Designing an antibody Fv against a 10 kDa chaperonin

The target is the 10 kDa chaperonin of Phycisphaerae bacterium: MTSSRSSVKSIEVVEPLGDRVLVRKDEDRKVTKVGIHLPDKMEIPTLTGRIVAISAQVENDVDYPIQQYDKVLFNPKRSIPVDFEGDNRLFVIPVEDVVAVFRKED

The starting Fv, with heavy (H:) and light (L:) chains each numbered sequentially: VH: QVQLVQSGAEVKKPGASVKVSCKASGYISPDDEISWVRQAPGQGLEWMGWIPLFIPVASYNQKLQGRVTMTTDTSTSTAYMELRSLRSDDTAVYYCARNQPPTGTAFGYWGQGTLVTVSS VL: DIVMTQSPDSLAVSLGERATINCKSSQSLKLGGSSEQRVTWYQQKPGQPPKLLIYWASKRLSGVPDRFSGSGSGTDFTLTISSLQAEDVAVYYCQSSYKTKRTFGQGTKLEIK

The predicted pose of the binder on its target:
Amino acid sequence: MTSSRSSVKSIEVVEPLGDRVLVRKDEDRKVTKVGIHLPDKMEIPTLTGRIVAISAQVENDVDYPIQQYDKVLFNPKRSIPVDFEGDNRLFVIPVEDVVAVFRKED
Amino acid sequence: QVQLVQSGAEVKKPGASVKVSCKASGYISPDDEISWVRQAPGQGLEWMGWIPLFIPVASYNQKLQGRVTMTTDTSTSTAYMELRSLRSDDTAVYYCARNQPPTGTAFGYWGQGTLVTVSS
Amino acid sequence: DIVMTQSPDSLAVSLGERATINCKSSQSLKLGGSSEQRVTWYQQKPGQPPKLLIYWASKRLSGVPDRFSGSGSGTDFTLTISSLQAEDVAVYYCQSSYKTKRTFGQGTKLEIK
Repeated sequence: MTSSRSSVKSIEVVEPLGDRVLVRKDEDRKVTKVGIHLPDKMEIPTLTGRIVAISAQVENDVDYPIQQYDKVLFNPKRSIPVDFEGDNRLFVIPVEDVVAVFRKED
Repeated sequence: QVQLVQSGAEVKKPGASVKVSCKASGYISPDDEISWVRQAPGQGLEWMGWIPLFIPVASYNQKLQGRVTMTTDTSTSTAYMELRSLRSDDTAVYYCARNQPPTGTAFGYWGQGTLVTVSS
Repeated sequence: DIVMTQSPDSLAVSLGERATINCKSSQSLKLGGSSEQRVTWYQQKPGQPPKLLIYWASKRLSGVPDRFSGSGSGTDFTLTISSLQAEDVAVYYCQSSYKTKRTFGQGTKLEIK
């Protein structure tokens, strides 16, 4: 039997476990918002992205002030890439590697 | 102009399934997500779940007992909500709604609503 | 799960007077040391989808009249209409967004006295 019925485009859920979150990395940009090029000597770049999912442990821990779909700055050093239906921008990371949440006051 | 246009009204029998579509048009961000909210006649709003438009990772209200599936078709910028094993108390207007990162989770754009009537 | 409880279920207020609608969450919506709390207020008139008024407890959406304001923290949140207009007759809903949980209050019907 072929698996052609998977055309519904649901629905496998990637659920991080432990003290982890699933992030979707933003597309790369060569220049910062204000036109400043990043130094060539940066040892480990930080990346921006969105929190897509959070583990049950992070969900229940009020000390982690991040919410689903928050825009974040994160350290990719311990990220685990997730190849989910051809999306190569998904990573599972330790929540402690989420280093900032972007808040814009309007 | 951002718009959400939903599929037309449906009449279903108990035990059937319904699939409602929500086409997003106008400016569409890679960070857009679609929520589904329903409202039974004379009742309040009930959040059903949400799905990013370009990421197939949905989050559901657990009260729907795994009867709901939310999907997207990125080529048409369309979100879908399928509710299975329909009961008469699933009769409601089903809305899609959109919030826009990074400003928050508030639903600023709503579809026109889709009436689903479940009767024997 | 978080439960959002509005009070009163309905109220009648004279034109030009202050209307106050309360919303209480079953748990604190504070996260870490942040004072940010994601409580949203919607207005819904018959036959229409809801319309966004207030987000993040107190921020008014552009285009919403100044008479609408939101306040509150922790578990207790308030929508205030400082001088009721006839067009404000509607059902009002609060909504929490907390981590992965999203919950509407049961609604408050506002009428002219």

Every structure here is predicted, and every effect is computed from the modelled interface rather than measured.

1. What does L:R38M/L:K99Y do? The starting design cannot be placed reliably on the target, so the old residues' contacts are unknown. Predicted binding is weaker, and the start remains the incumbent. The variant's placement is also uncertain, though losing positive charges from CDR-L1 and CDR-L3 may matter.

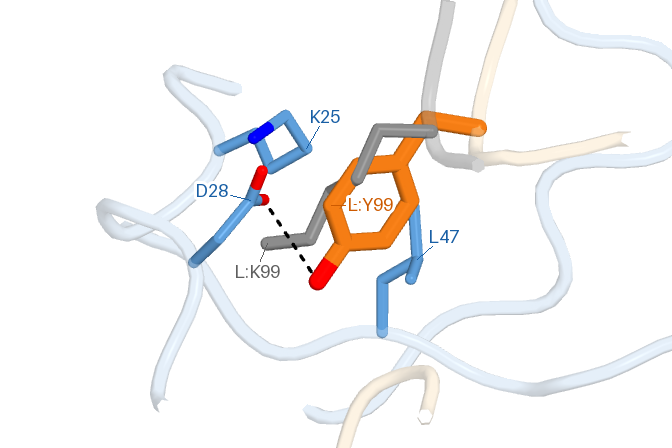
L:K99Y near target K25, D28 and L47, with the old binder overlaid on the new pose (old side chain gray, new orange, target blue). Dashes in these pictures mark polar contacts in a single prediction; the text goes by what most predictions agree on, which may be fewer bonds.

2. How does H:S59Y/H:P102Q/L:K99V fare? These positions, in CDR-H2, CDR-H3 and CDR-L3, have no established partners. The variant is predicted to bind more weakly and is dropped. No dependable structure explains why.

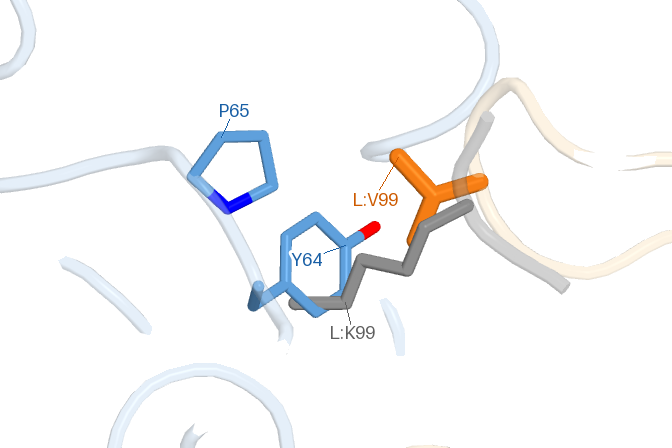
L:K99V, in overlay, near target Y64 and P65.

3. What about H:P102A alone? This CDR-H3 proline's contacts are unknown. Predicted binding is about the same, so the incumbent stays. The alanine grazes target K104, probably too lightly to matter.

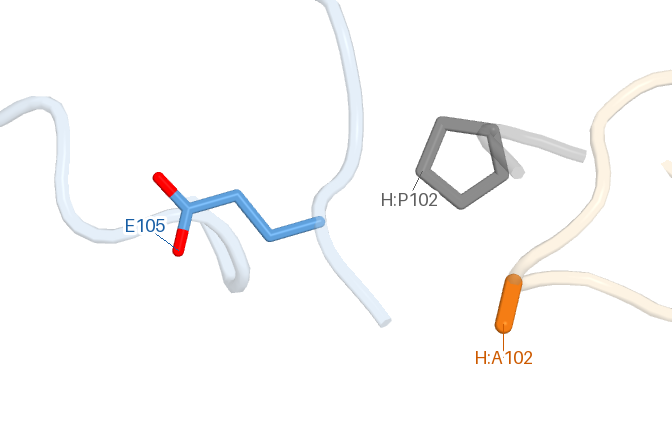
H:P102A, in overlay, near target E105.

4. What follows from H:P30Y/H:E33H in CDR-H1? Neither old residue can be assigned contacts. Predicted binding hardly changes, and the pair is set aside. The complex remains too uncertain to interpret.

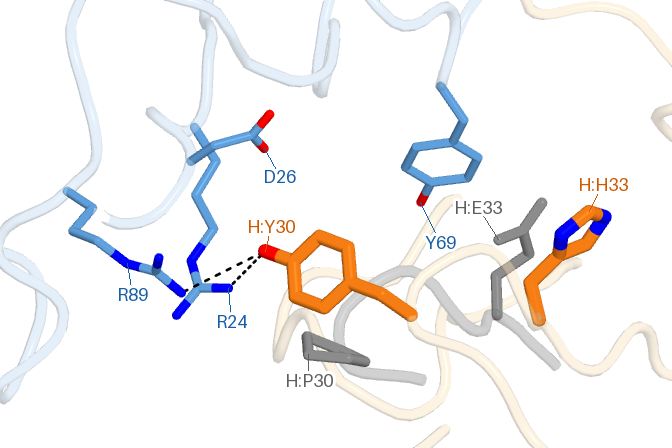
H:P30Y/H:E33H near target R24, D26, Y69 and R89.

5. What does H:S59N/L:E36Y/L:Y55K do? The mutations fall in CDR-H2, CDR-L1 and the light framework, again without known partners. Predicted binding is weaker, leaving the start in place. There is still no reliable arrangement from which to read a cause.

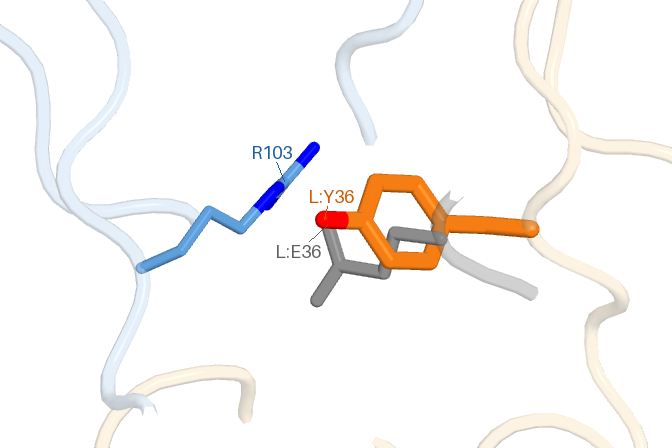
L:E36Y near target R103.

6. How does H:P52F/H:I55Q fare? Both residues lie in CDR-H2, their contacts undefined. The variant is predicted to bind far more tightly and becomes the incumbent. A credible complex emerges, with H:F52 against target V52 and Y69, and H:Q55 against target V52. Covering this nonpolar patch may settle the loop, but neither mutation can be credited alone.

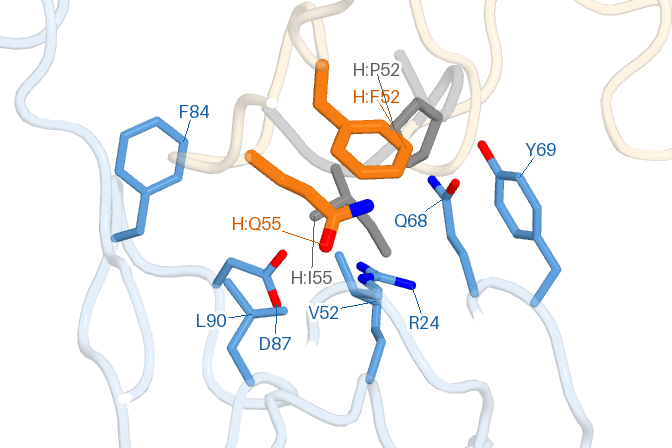
H:P52F/H:I55Q among target R24, V52, Q68, Y69, F84, D87 and L90.

7. What comes of H:F54Y/H:V57I in the same loop? H:F54 brushes target F84, while H:V57 rests on target V52 and A53. Predicted binding is essentially unchanged, and neither mutation is kept. H:Y54 still brushes target F84, and H:I57 meets target L22 and V52. Gains and losses may cancel: H:Q55 gains a hydrogen bond to target R24, for instance, while H:T74 loses one to target E85.

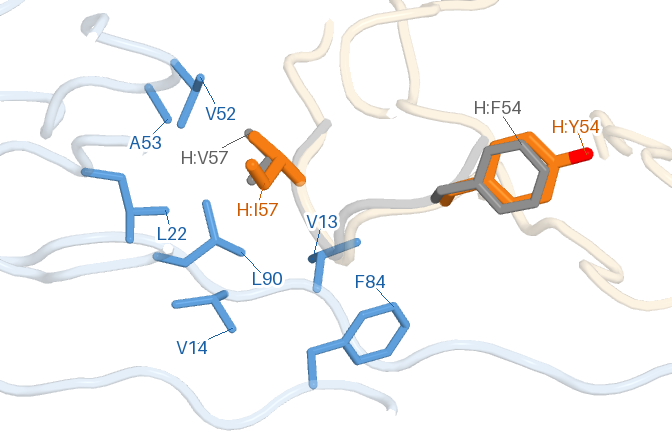
H:F54Y/H:V57I near target V14, L22, V52, A53 and F84.

8. What does H:P56S/L:L31W/L:K99Y do? In CDR-H2, H:P56 shares a backbone hydrogen bond with target V14 and nestles against target V14, F84 and L90. In CDR-L1, L:L31 covers target P65 and Q67. L:K99 lies along target I54 and E59 and hydrogen-bonds to the backbone of target V58, D61, Y64 and I66. Predicted binding is far weaker, so the incumbent stays. The variant has no trustworthy placement. Tyrosine probably cannot reproduce the lysine's bonds, although any of these mutations could contribute.

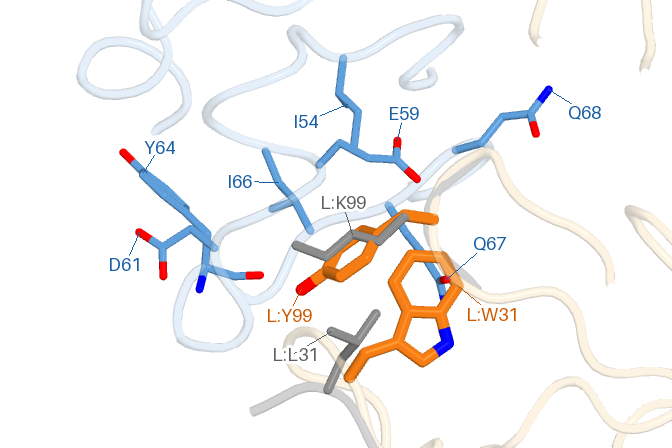
L:L31W/L:K99Y, in overlay, near target I54, E59, D61, Y64, I66 and Q67.

9. What about H:E33T? The CDR-H1 glutamate hydrogen-bonds to target Q68 and Y69 and leans on the latter. The variant is predicted to bind about as tightly and is not adopted. Threonine keeps the bond to target Y69, suggesting that the charge is dispensable. A new salt bridge between L:K59 and target D106 may help offset the lost contacts.

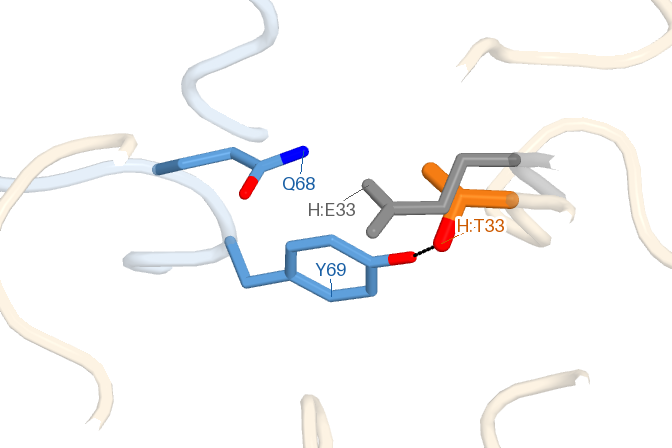
H:E33T beside target Q68 and Y69.

10. What happens with L:Y98D? This CDR-L3 tyrosine only skims target E59, V62 and Q67. Predicted binding is much weaker, and the mutation is discarded. The complex becomes uncertain, and such light contacts do not explain the loss. The ring may support the loop, or aspartate may repel target E59.

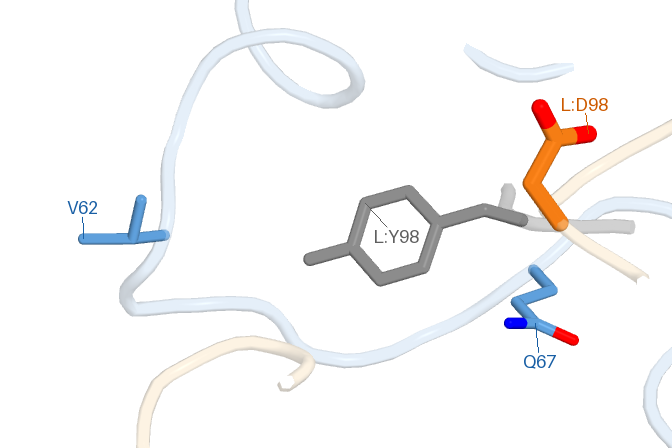
L:Y98D near target V62 and Q67.

11. How does H:G104I/L:Q27V fare? H:G104 in CDR-H3 just reaches target Y69, and L:Q27 in CDR-L1 just reaches target V62. The pair is predicted to bind far more weakly and is dropped. Its contacts cannot be assigned. A branched, nonpolar side chain may suit H:104 poorly, but the light-chain mutation could equally be responsible.

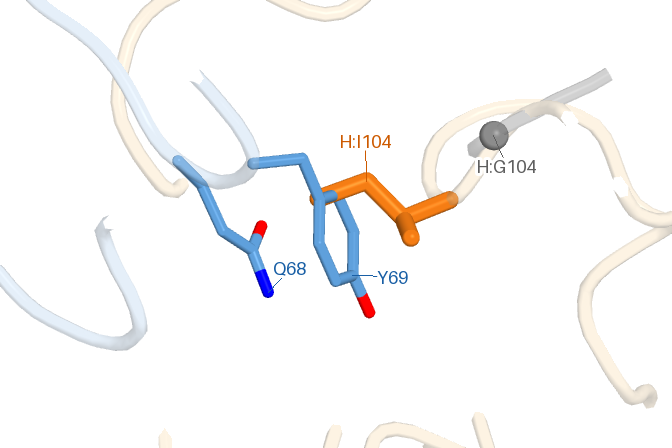
H:G104I, in overlay, near target Q68 and Y69.

12. What follows from L:G33Y/L:K99T? L:G33 in CDR-L1 has no consistent partner, while L:K99 bonds to the target backbone between V58 and I66. Predicted binding is far weaker, and the incumbent holds. No reliable complex remains. Threonine probably lacks the reach and charge to replace lysine, though losing glycine's flexibility may also cost something.

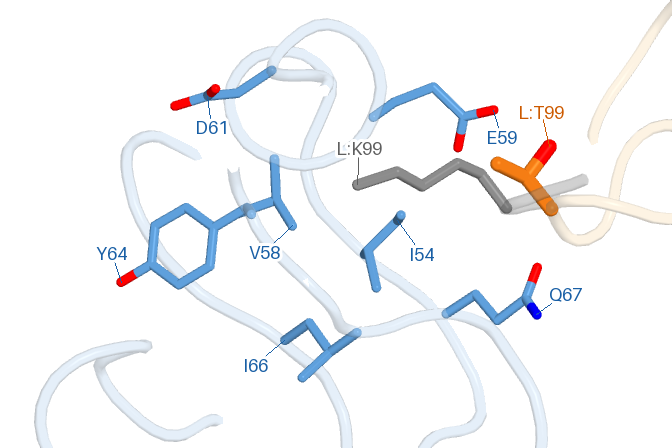
L:K99T, in overlay, near target V58, E59, D61, Y64 and I66.

13. What does L:T100Y do? This CDR-L3 threonine sits against target I54 and E59, hydrogen-bonding to the glutamate through both side chain and backbone. The variant is predicted to bind much more weakly and is rejected. Its placement is unclear, but tyrosine is probably too large to preserve that close fit.

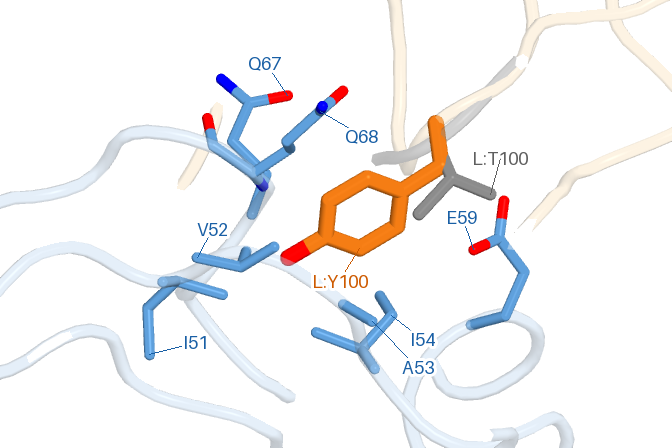
L:T100Y, in overlay, near target A53, I54, E59, Q67 and Q68.

14. What about H:P30W? The CDR-H1 proline rests against target R24. Predicted binding is stronger, and this becomes the incumbent. Tryptophan contacts both target R24 and R50, plausibly because a broad aromatic face suits arginine side chains. That appears to outweigh losses elsewhere, including H:P56's contact with target L90. Tyrosine here brings no evident gain in round 4, but with another mutation and in a poorly placed binder.

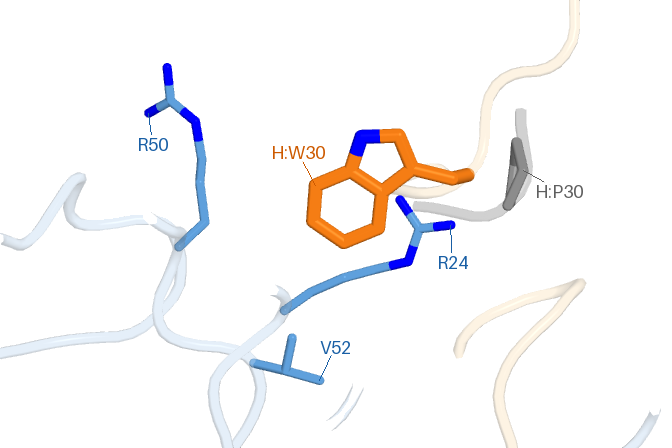
H:P30W beside target R24, R50 and V52.

15. How does H:F52L/H:Q55L/H:G104E fare? H:F52 lies against target V52 and Y69, H:Q55 now only grazes target R24, V52, D87 and L90, and H:G104 brushes target Y69. The variant is predicted to bind more tightly and takes over as incumbent. H:L52 makes only light contact, H:L55 settles against target L90, and H:E104 lies on target Y69 and forms a salt bridge with target R50. Charge pairing and nonpolar packing may both help, though the round does not separate them.

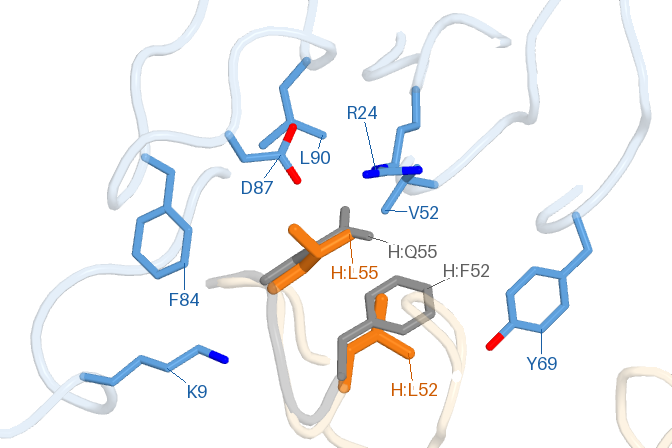
H:F52L/H:Q55L near target R24, V52, Y69, F84, D87 and L90.

The best design overall carries H:P30W/H:P52L/H:I55L/H:G104E and is predicted to bind far more tightly than the start, with moderate confidence in its modelled interface: VH: QVQLVQSGAEVKKPGASVKVSCKASGYISWDDEISWVRQAPGQGLEWMGWILLFLPVASYNQKLQGRVTMTTDTSTSTAYMELRSLRSDDTAVYYCARNQPPTETAFGYWGQGTLVTVSS VL: DIVMTQSPDSLAVSLGERATINCKSSQSLKLGGSSEQRVTWYQQKPGQPPKLLIYWASKRLSGVPDRFSGSGSGTDFTLTISSLQAEDVAVYYCQSSYKTKRTFGQGTKLEIK

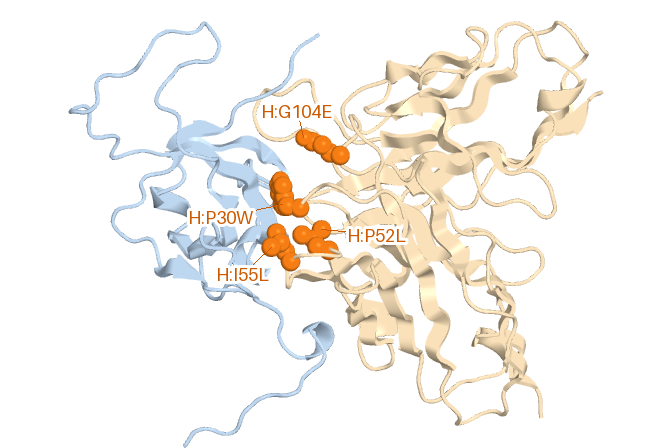
The final complex, with the target pale blue, the binder pale orange and side chains that differ from the start as orange spheres.

What does this target want from a binder? On the heavy chain, the predictions favor a broad aromatic at H:30, against target R24, R50, V52 and Y69. They also favor nonpolar residues at H:55 to H:57, covering target V14, V52, A53, F84 and L90, and an acid at H:104 facing target R50, although that evidence comes from combined mutations. At H:33, either glutamate or threonine supplies a hydrogen bond to target Y69.

On the light chain, the predictions favor keeping tyrosine at L:98, lysine at L:99 to engage the target backbone, and compact, polar threonine at L:100 beside target E59. L:R38 adds a modelled salt bridge to target D70. The clearest things to avoid are aspartate at L:98 and a bulky ring at L:100. Every variant replacing L:K99 also has weaker predicted binding, though always alongside other mutations.